Interface mutations in a minibinder against an Immunity protein 35 domain

The target was an Immunity protein 35 domain-containing protein from Pseudonocardiaceae.

Target sequence, possibly a single domain: MNTQDRVRRLVDENDLSERAAALVVSQSPRLFAIVIEHEDGNAPEIAGWGIALAEDAHMVSANGRSYYALAEAENALNYVRSAPGVTQHFVWVA

Starting binder sequence: MSFEEFMEVLREFRRRLERLGGSVRVVVHVEIGGRRIVNVEVELDKDSAIPTLESEEELEEQVEILRRVIEKAEQ

Backbone model:
Amino acid sequence: MNTQDRVRRLVDENDLSERAAALVVSQSPRLFAIVIEHEDGNAPEIAGWGIALAEDAHMVSANGRSYYALAEAENALNYVRSAPGVTQHFVWVA
Amino acid sequence: MSFEEFMEVLREFRRRLERLGGSVRVVVHVEIGGRRIVNVEVELDKDSAIPTLESEEELEEQVEILRRVIEKAEQ
């Protein structure tokens, strides 16, 4: 493999990487989390992590044992613990 | 909560959800080594929930979540 061939391969790989990155940016989901605050405690906890897409959303519980397919991201609040002294927050990550 | 009590609750939830247009489907897997895994699928208004439940505490927690979701939908 001569120097010219190696340069062509590197350019081709970089072009594919750039196209893949552009695709991801153009279609990337928004990340969110559901946070639980306790009146008795100072430390909030994550109840779940999710992604919001153009038409729907998906969340996984923090322990990884529950999956939710949601018509919209904010519906995730309905599928987390609710108890006296607990406040739930929907939080966009980015 | 015992597994039999949990199944009775799911049957009650199934009846209530069917009146609202939803469904409950329970899939139980038993793994070698005595571990029981229960998967529950609940569908209401295009949302669905699929938890994997491995302890009595998890069964009770899921029952309370489902009860609250169903009660809210019945309003």

Nothing was measured in the laboratory: the structures were computed, and each effect was judged from the predicted interface.

1. E54→M, in a loop of the starting binder, gave far lower predicted affinity. The glutamate had lain against target R65 and formed a salt bridge with it, whereas the mutant could not be placed reliably on the target. Methionine is long but uncharged, which suggests that the charge pairing mattered. The starting design remained the parent.

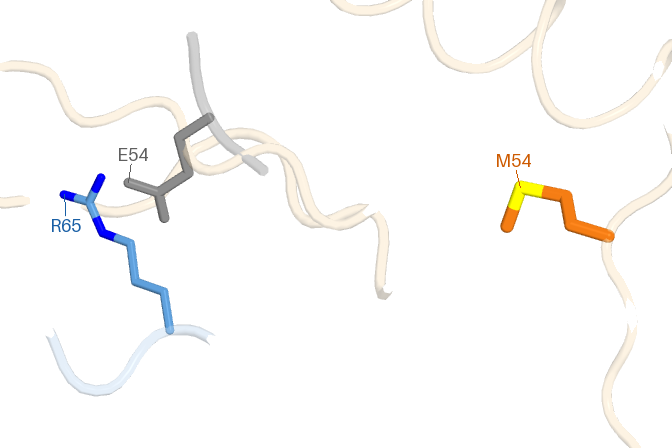
E54→M overlaid on the parent's pose near target R65, with the old side chain gray, the new one orange and the target blue. Throughout, dashed lines are the polar contacts of just the one model drawn; the text counts only contacts that most of the models share.

2. T52→Y, in the same loop, raised predicted affinity. Threonine had touched target R65 and hydrogen-bonded to its backbone. Tyrosine also packed against and hydrogen-bonded to R65, and a backbone hydrogen bond to target S66 appeared. Elsewhere, binder I65 gained contact with target R81, while binder E58 lost its salt bridge to R65. The gains apparently outweighed the loss, and this variant became the parent.

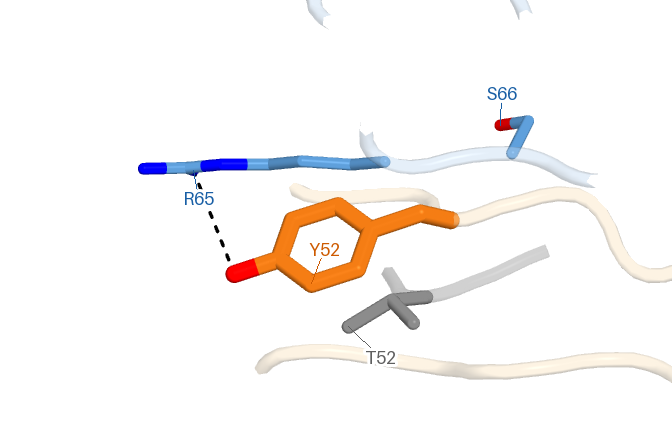
T52→Y beside target R65 and S66.

3. The predicted effect of K46→L/D47→F was strongly negative, and no dependable complex emerged. Binder K46, in a loop, had rested on target A71. D47, on the binder's third strand, had packed against target L70, N75 and Y79, with hydrogen bonds to N75, Y79 and the A71 backbone. A phenyl ring cannot supply such bonds, a plausible cause, although neither mutation was tested alone.

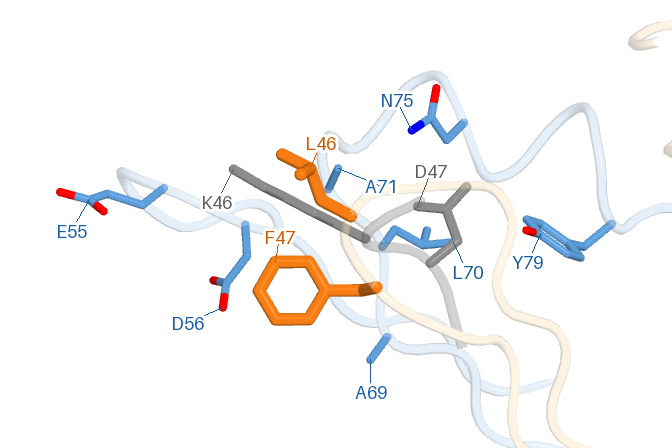
K46→L/D47→F among target E55, D56, A69, L70, A71, N75 and Y79.

4. With Y52→W/R68→H, predicted affinity was much lower. Binder Y52 had engaged target R65 and S66, and R68, on the binder's second helix, had touched target S82 and hydrogen-bonded to the V80 backbone. The variant's placement was too uncertain to show whether the bulkier tryptophan or the shorter histidine was responsible.

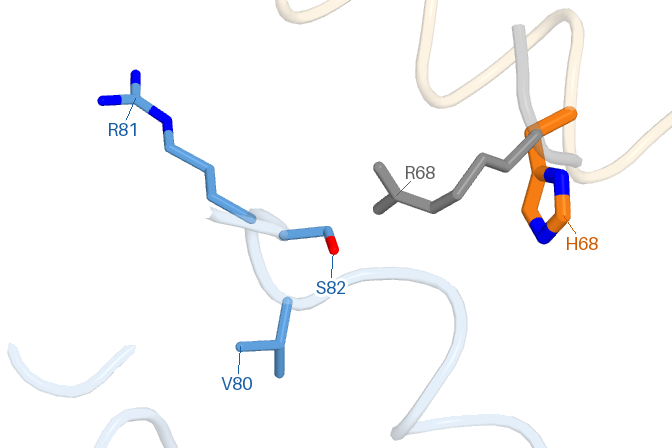
R68→H with target V80, R81 and S82.

5. E54→R/R68→L lowered predicted affinity sharply and left the binding mode unresolved. Arginine replaced the binder's acidic partner for target R65 with a like charge, while leucine could not reproduce the side-chain hydrogen bond to the target's V80 backbone. Trial 1 makes the loss of E54 a reasonable suspect.

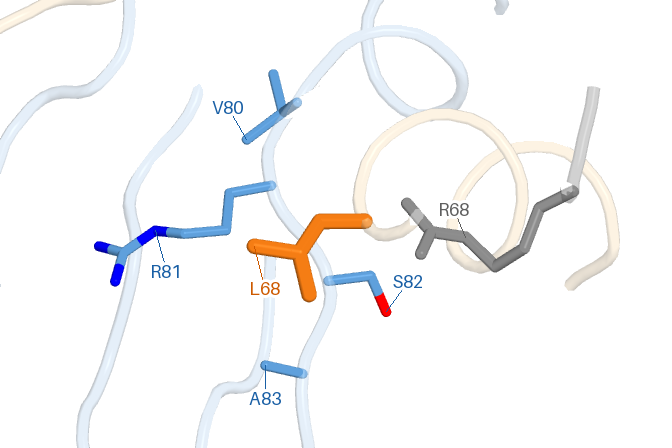
R68→L overlaid on the parent's pose, with target V80, R81, S82 and A83.

6. K46→I/I50→H had a negative predicted effect. Isoleucine at binder position 46 still touched target A71. Histidine, on the third strand, kept the backbone pairing with target Y67 and added packing and another hydrogen bond to it. These contacts do not explain the decline.

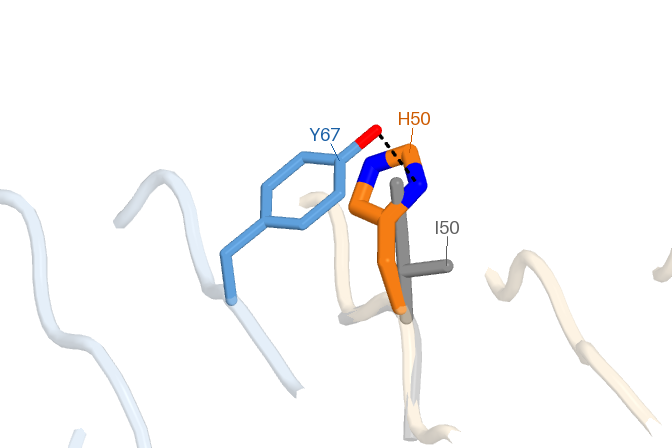
I50→H next to target Y67.

7. Predicted affinity was far lower for E54→L/K72→R, which yielded no trustworthy arrangement of the chains. K72, on the binder's second helix, had hydrogen-bonded to target N78, as arginine could in principle also do. Leucine, however, cannot form a salt bridge with target R65, so losing E54 was again the likelier cause.

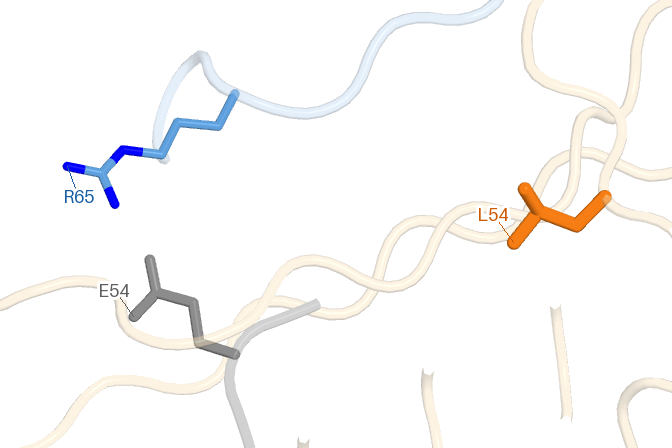
E54→L overlaid on the parent's pose beside target R65.

8. R68→Q/V69→H, both on the second helix, left predicted affinity about the same. Glutamine gave up the hydrogen bond to the target's V80 backbone but bonded to the backbone and side chain of S82. Histidine lay against target N78 and Y79, as valine had. This part of the helix seemed to accept alternative contacts, and the parent was retained.

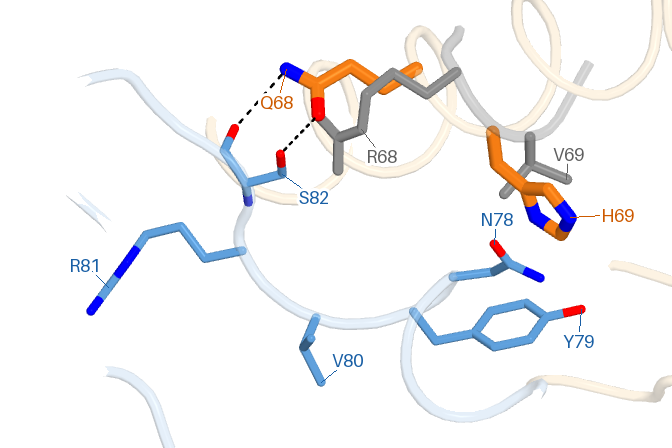
R68→Q/V69→H facing target N78, Y79, V80, R81 and S82.

9. D47→I/I65→V had a large negative predicted effect, and the binder could not be positioned with confidence. Isoleucine lacks the carboxylate with which D47 could bond to target A71, N75 and Y79. Valine shortened a helix side chain that had rested on target Y79, V80 and R81. Either loss could have contributed.

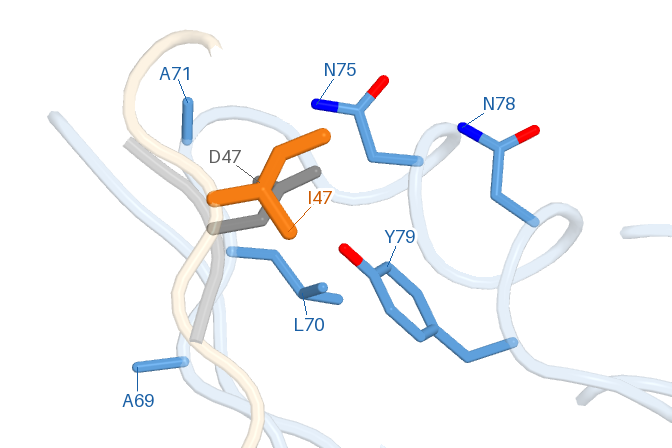
D47→I among target A69, L70, A71, N75, N78 and Y79.

10. For K46→R/S48→M, predicted affinity was higher. Arginine preserved the loop's contact with target A71 and added a hydrogen bond to the backbone of target E55. Methionine, on the third strand, kept serine's backbone pairing with target A69. The reach of the guanidinium group offers an explanation, though its contribution was not isolated. Both mutations entered the new parent.

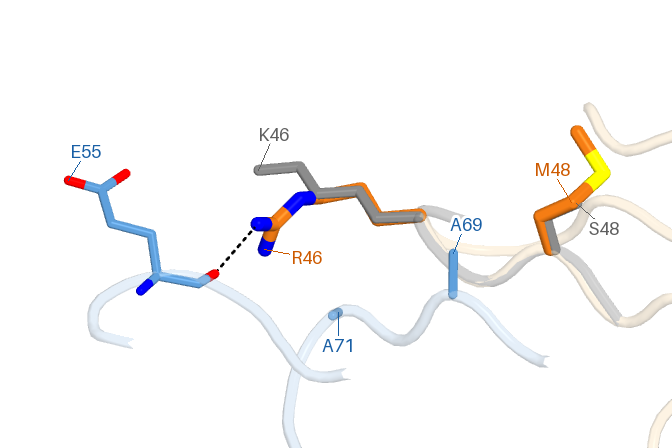
K46→R/S48→M with target E55, A69 and A71.

11. The predicted effect of M48→V/Y52→I was roughly neutral, and neither mutation was adopted. Valine maintained the backbone pairing with target A69, while isoleucine retained the packing on target R65 and the backbone bond to S66. Around R65, binder E54 gained packing, E58 regained its salt bridge and the like-charged R35 was no longer close, without evident net benefit.

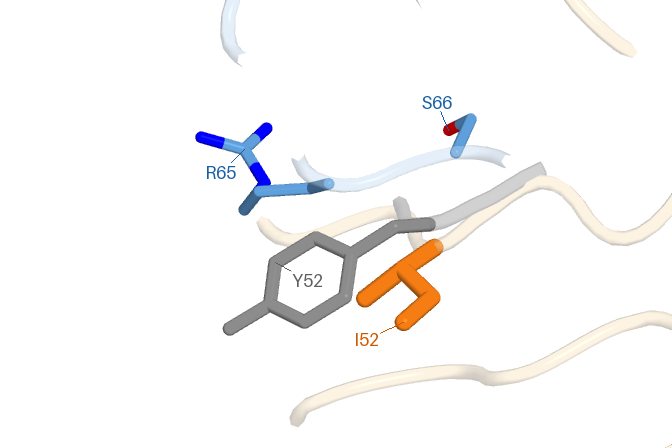
Y52→I beside target R65 and S66.

12. D45→E/I65→H made predicted affinity much lower. Binder loop position 45 only grazed target A71 with either acid. Histidine at binder position 65 still met target Y79 and V80 but no longer R81. A polar ring was probably a poor substitute for isoleucine on this largely hydrophobic patch, although an effect of E45 cannot be excluded.

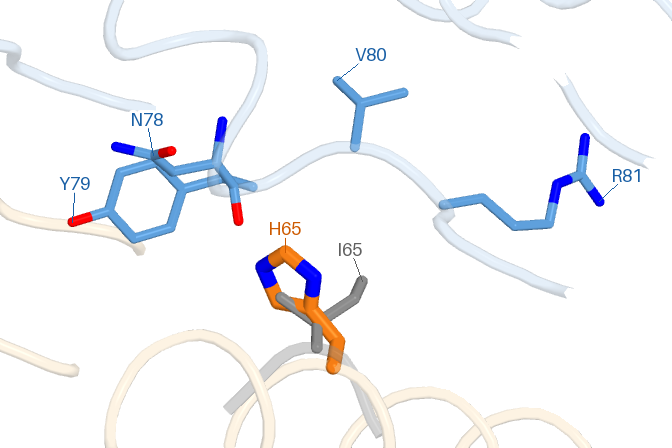
I65→H facing target N78, Y79, V80 and R81.

13. A strongly negative predicted effect followed E54→L/I65→N. Leucine touched target R65 without a salt bridge, and asparagine exchanged the packing on target Y79, V80 and R81 for a hydrogen bond to the Y79 backbone. Binder R46 also lost its bond to target E55. Binder E58 paired with R65 and binder R35 no longer lay near it, but these changes apparently could not compensate.

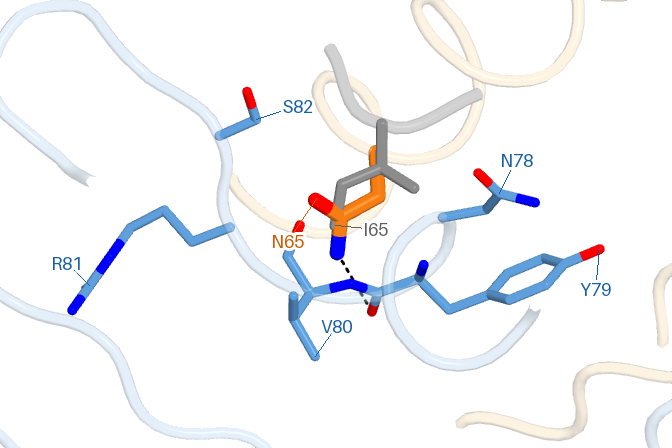
I65→N facing target N78, Y79, V80, R81 and S82.

14. M48→V/Y52→T had a positive predicted effect, and the variant became the parent. Valine kept the backbone pairing with target A69. Threonine preserved the contacts with target R65 and S66 and added a hydrogen bond to the R65 backbone. The variant in trial 11 differed only in having isoleucine here, so the hydroxyl plausibly helped. Because tyrosine had outperformed threonine in trial 2, the preference seemed to depend on the surrounding sequence.

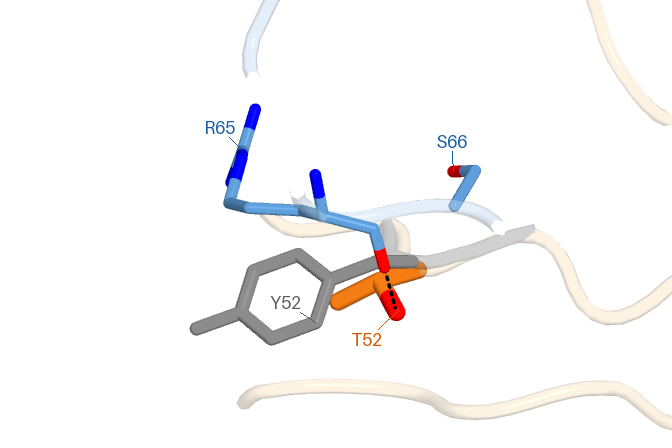
Y52→T beside target R65 and S66.

15. Predicted affinity was lower with R46→L/R68→F. Leucine still touched target A71 but lost the hydrogen bond to the E55 backbone. Phenylalanine lay against target N78 instead of engaging V80 and S82. Each mutation removed an arginine's bond to the target backbone, and their shares of the decline could not be separated.

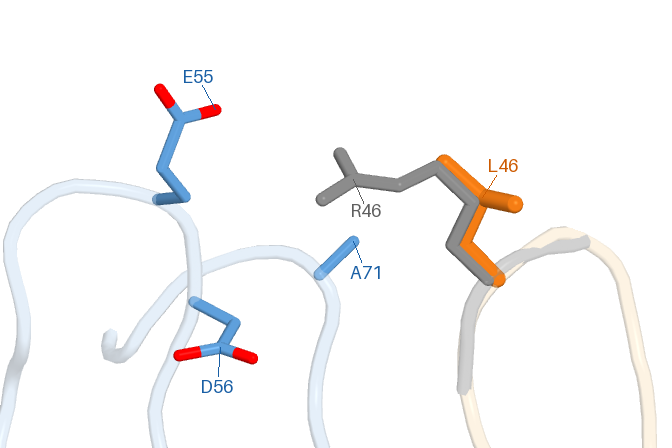
R46→L near target E55, D56 and A71.

16. T52→Q/R68→N produced no appreciable change in predicted affinity, so the parent stood. Glutamine lost the hydrogen bond to the target's R65 backbone but kept the other contacts with R65 and S66. Asparagine lost the bond to target V80 and only brushed S82. A salt bridge gained between binder E61 and target R81 may have offset these losses.

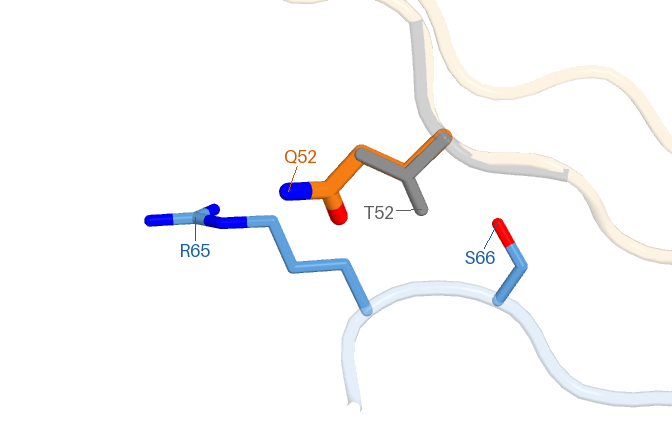
T52→Q beside target R65 and S66.

17. After V24→L/I50→K, predicted affinity was essentially unchanged, and the parent was kept. Position 24, on the binder's first strand, made no consistent target contact with either residue. Lysine preserved both the backbone pairing with target Y67 and the packing against it, presumably using its aliphatic stem in place of isoleucine.

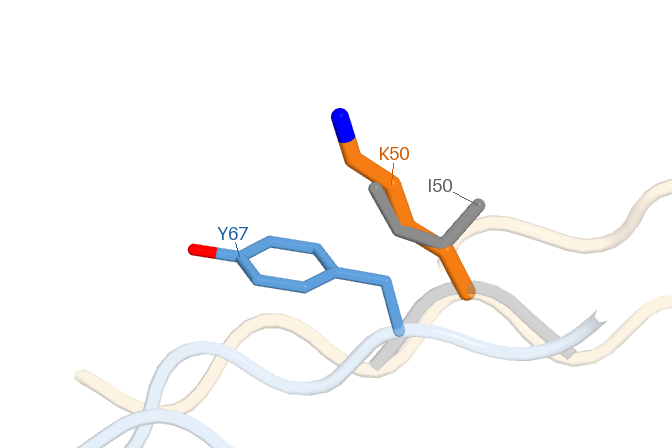
I50→K next to target Y67.

The best design overall came from trial 14. It differed from the start by K46→R/S48→V and had a confidently modelled interface with far higher predicted affinity.

Final binder sequence: MSFEEFMEVLREFRRRLERLGGSVRVVVHVEIGGRRIVNVEVELDRDVAIPTLESEEELEEQVEILRRVIEKAEQ

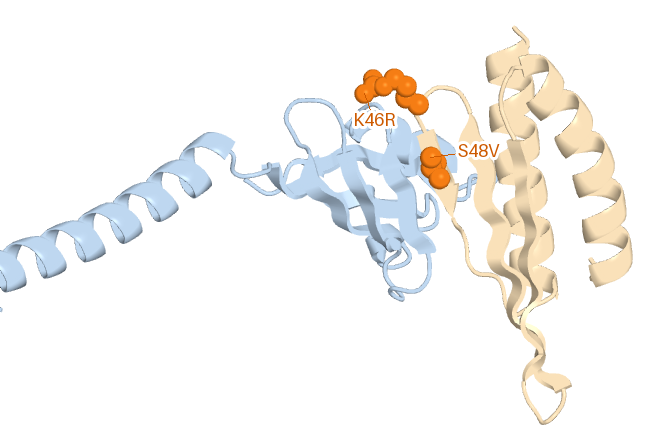
The final complex, with the target pale blue, the binder pale orange and the side chains changed by K46→R/S48→V as orange spheres.

Taken together, the predictions favored a binder strand paired through the backbones of positions 48 and 50 with target A69 and Y67. On that strand, D47 hydrogen-bonded to target A71, N75 and Y79, and the small A49, never varied, packed against target Y68 and Y79. In the flanking loops, they favored an acid at 54 for target R65, arginine at 46 to reach the target's E55 backbone and, depending on context, threonine or tyrosine at 52. On the helix, they favored hydrophobic isoleucine at 65 against target Y79, V80 and R81, while positions 68 and 69 tolerated some polar replacements.

The clearest change to avoid was removing the charge of binder E54, the only position where a single mutation isolated a large predicted loss. Every variant that replaced binder D47 or I65 also had far lower predicted affinity, though each carried a second mutation. With the same caveat, the predictions disfavored aliphatic residues at 46 and histidine at 50.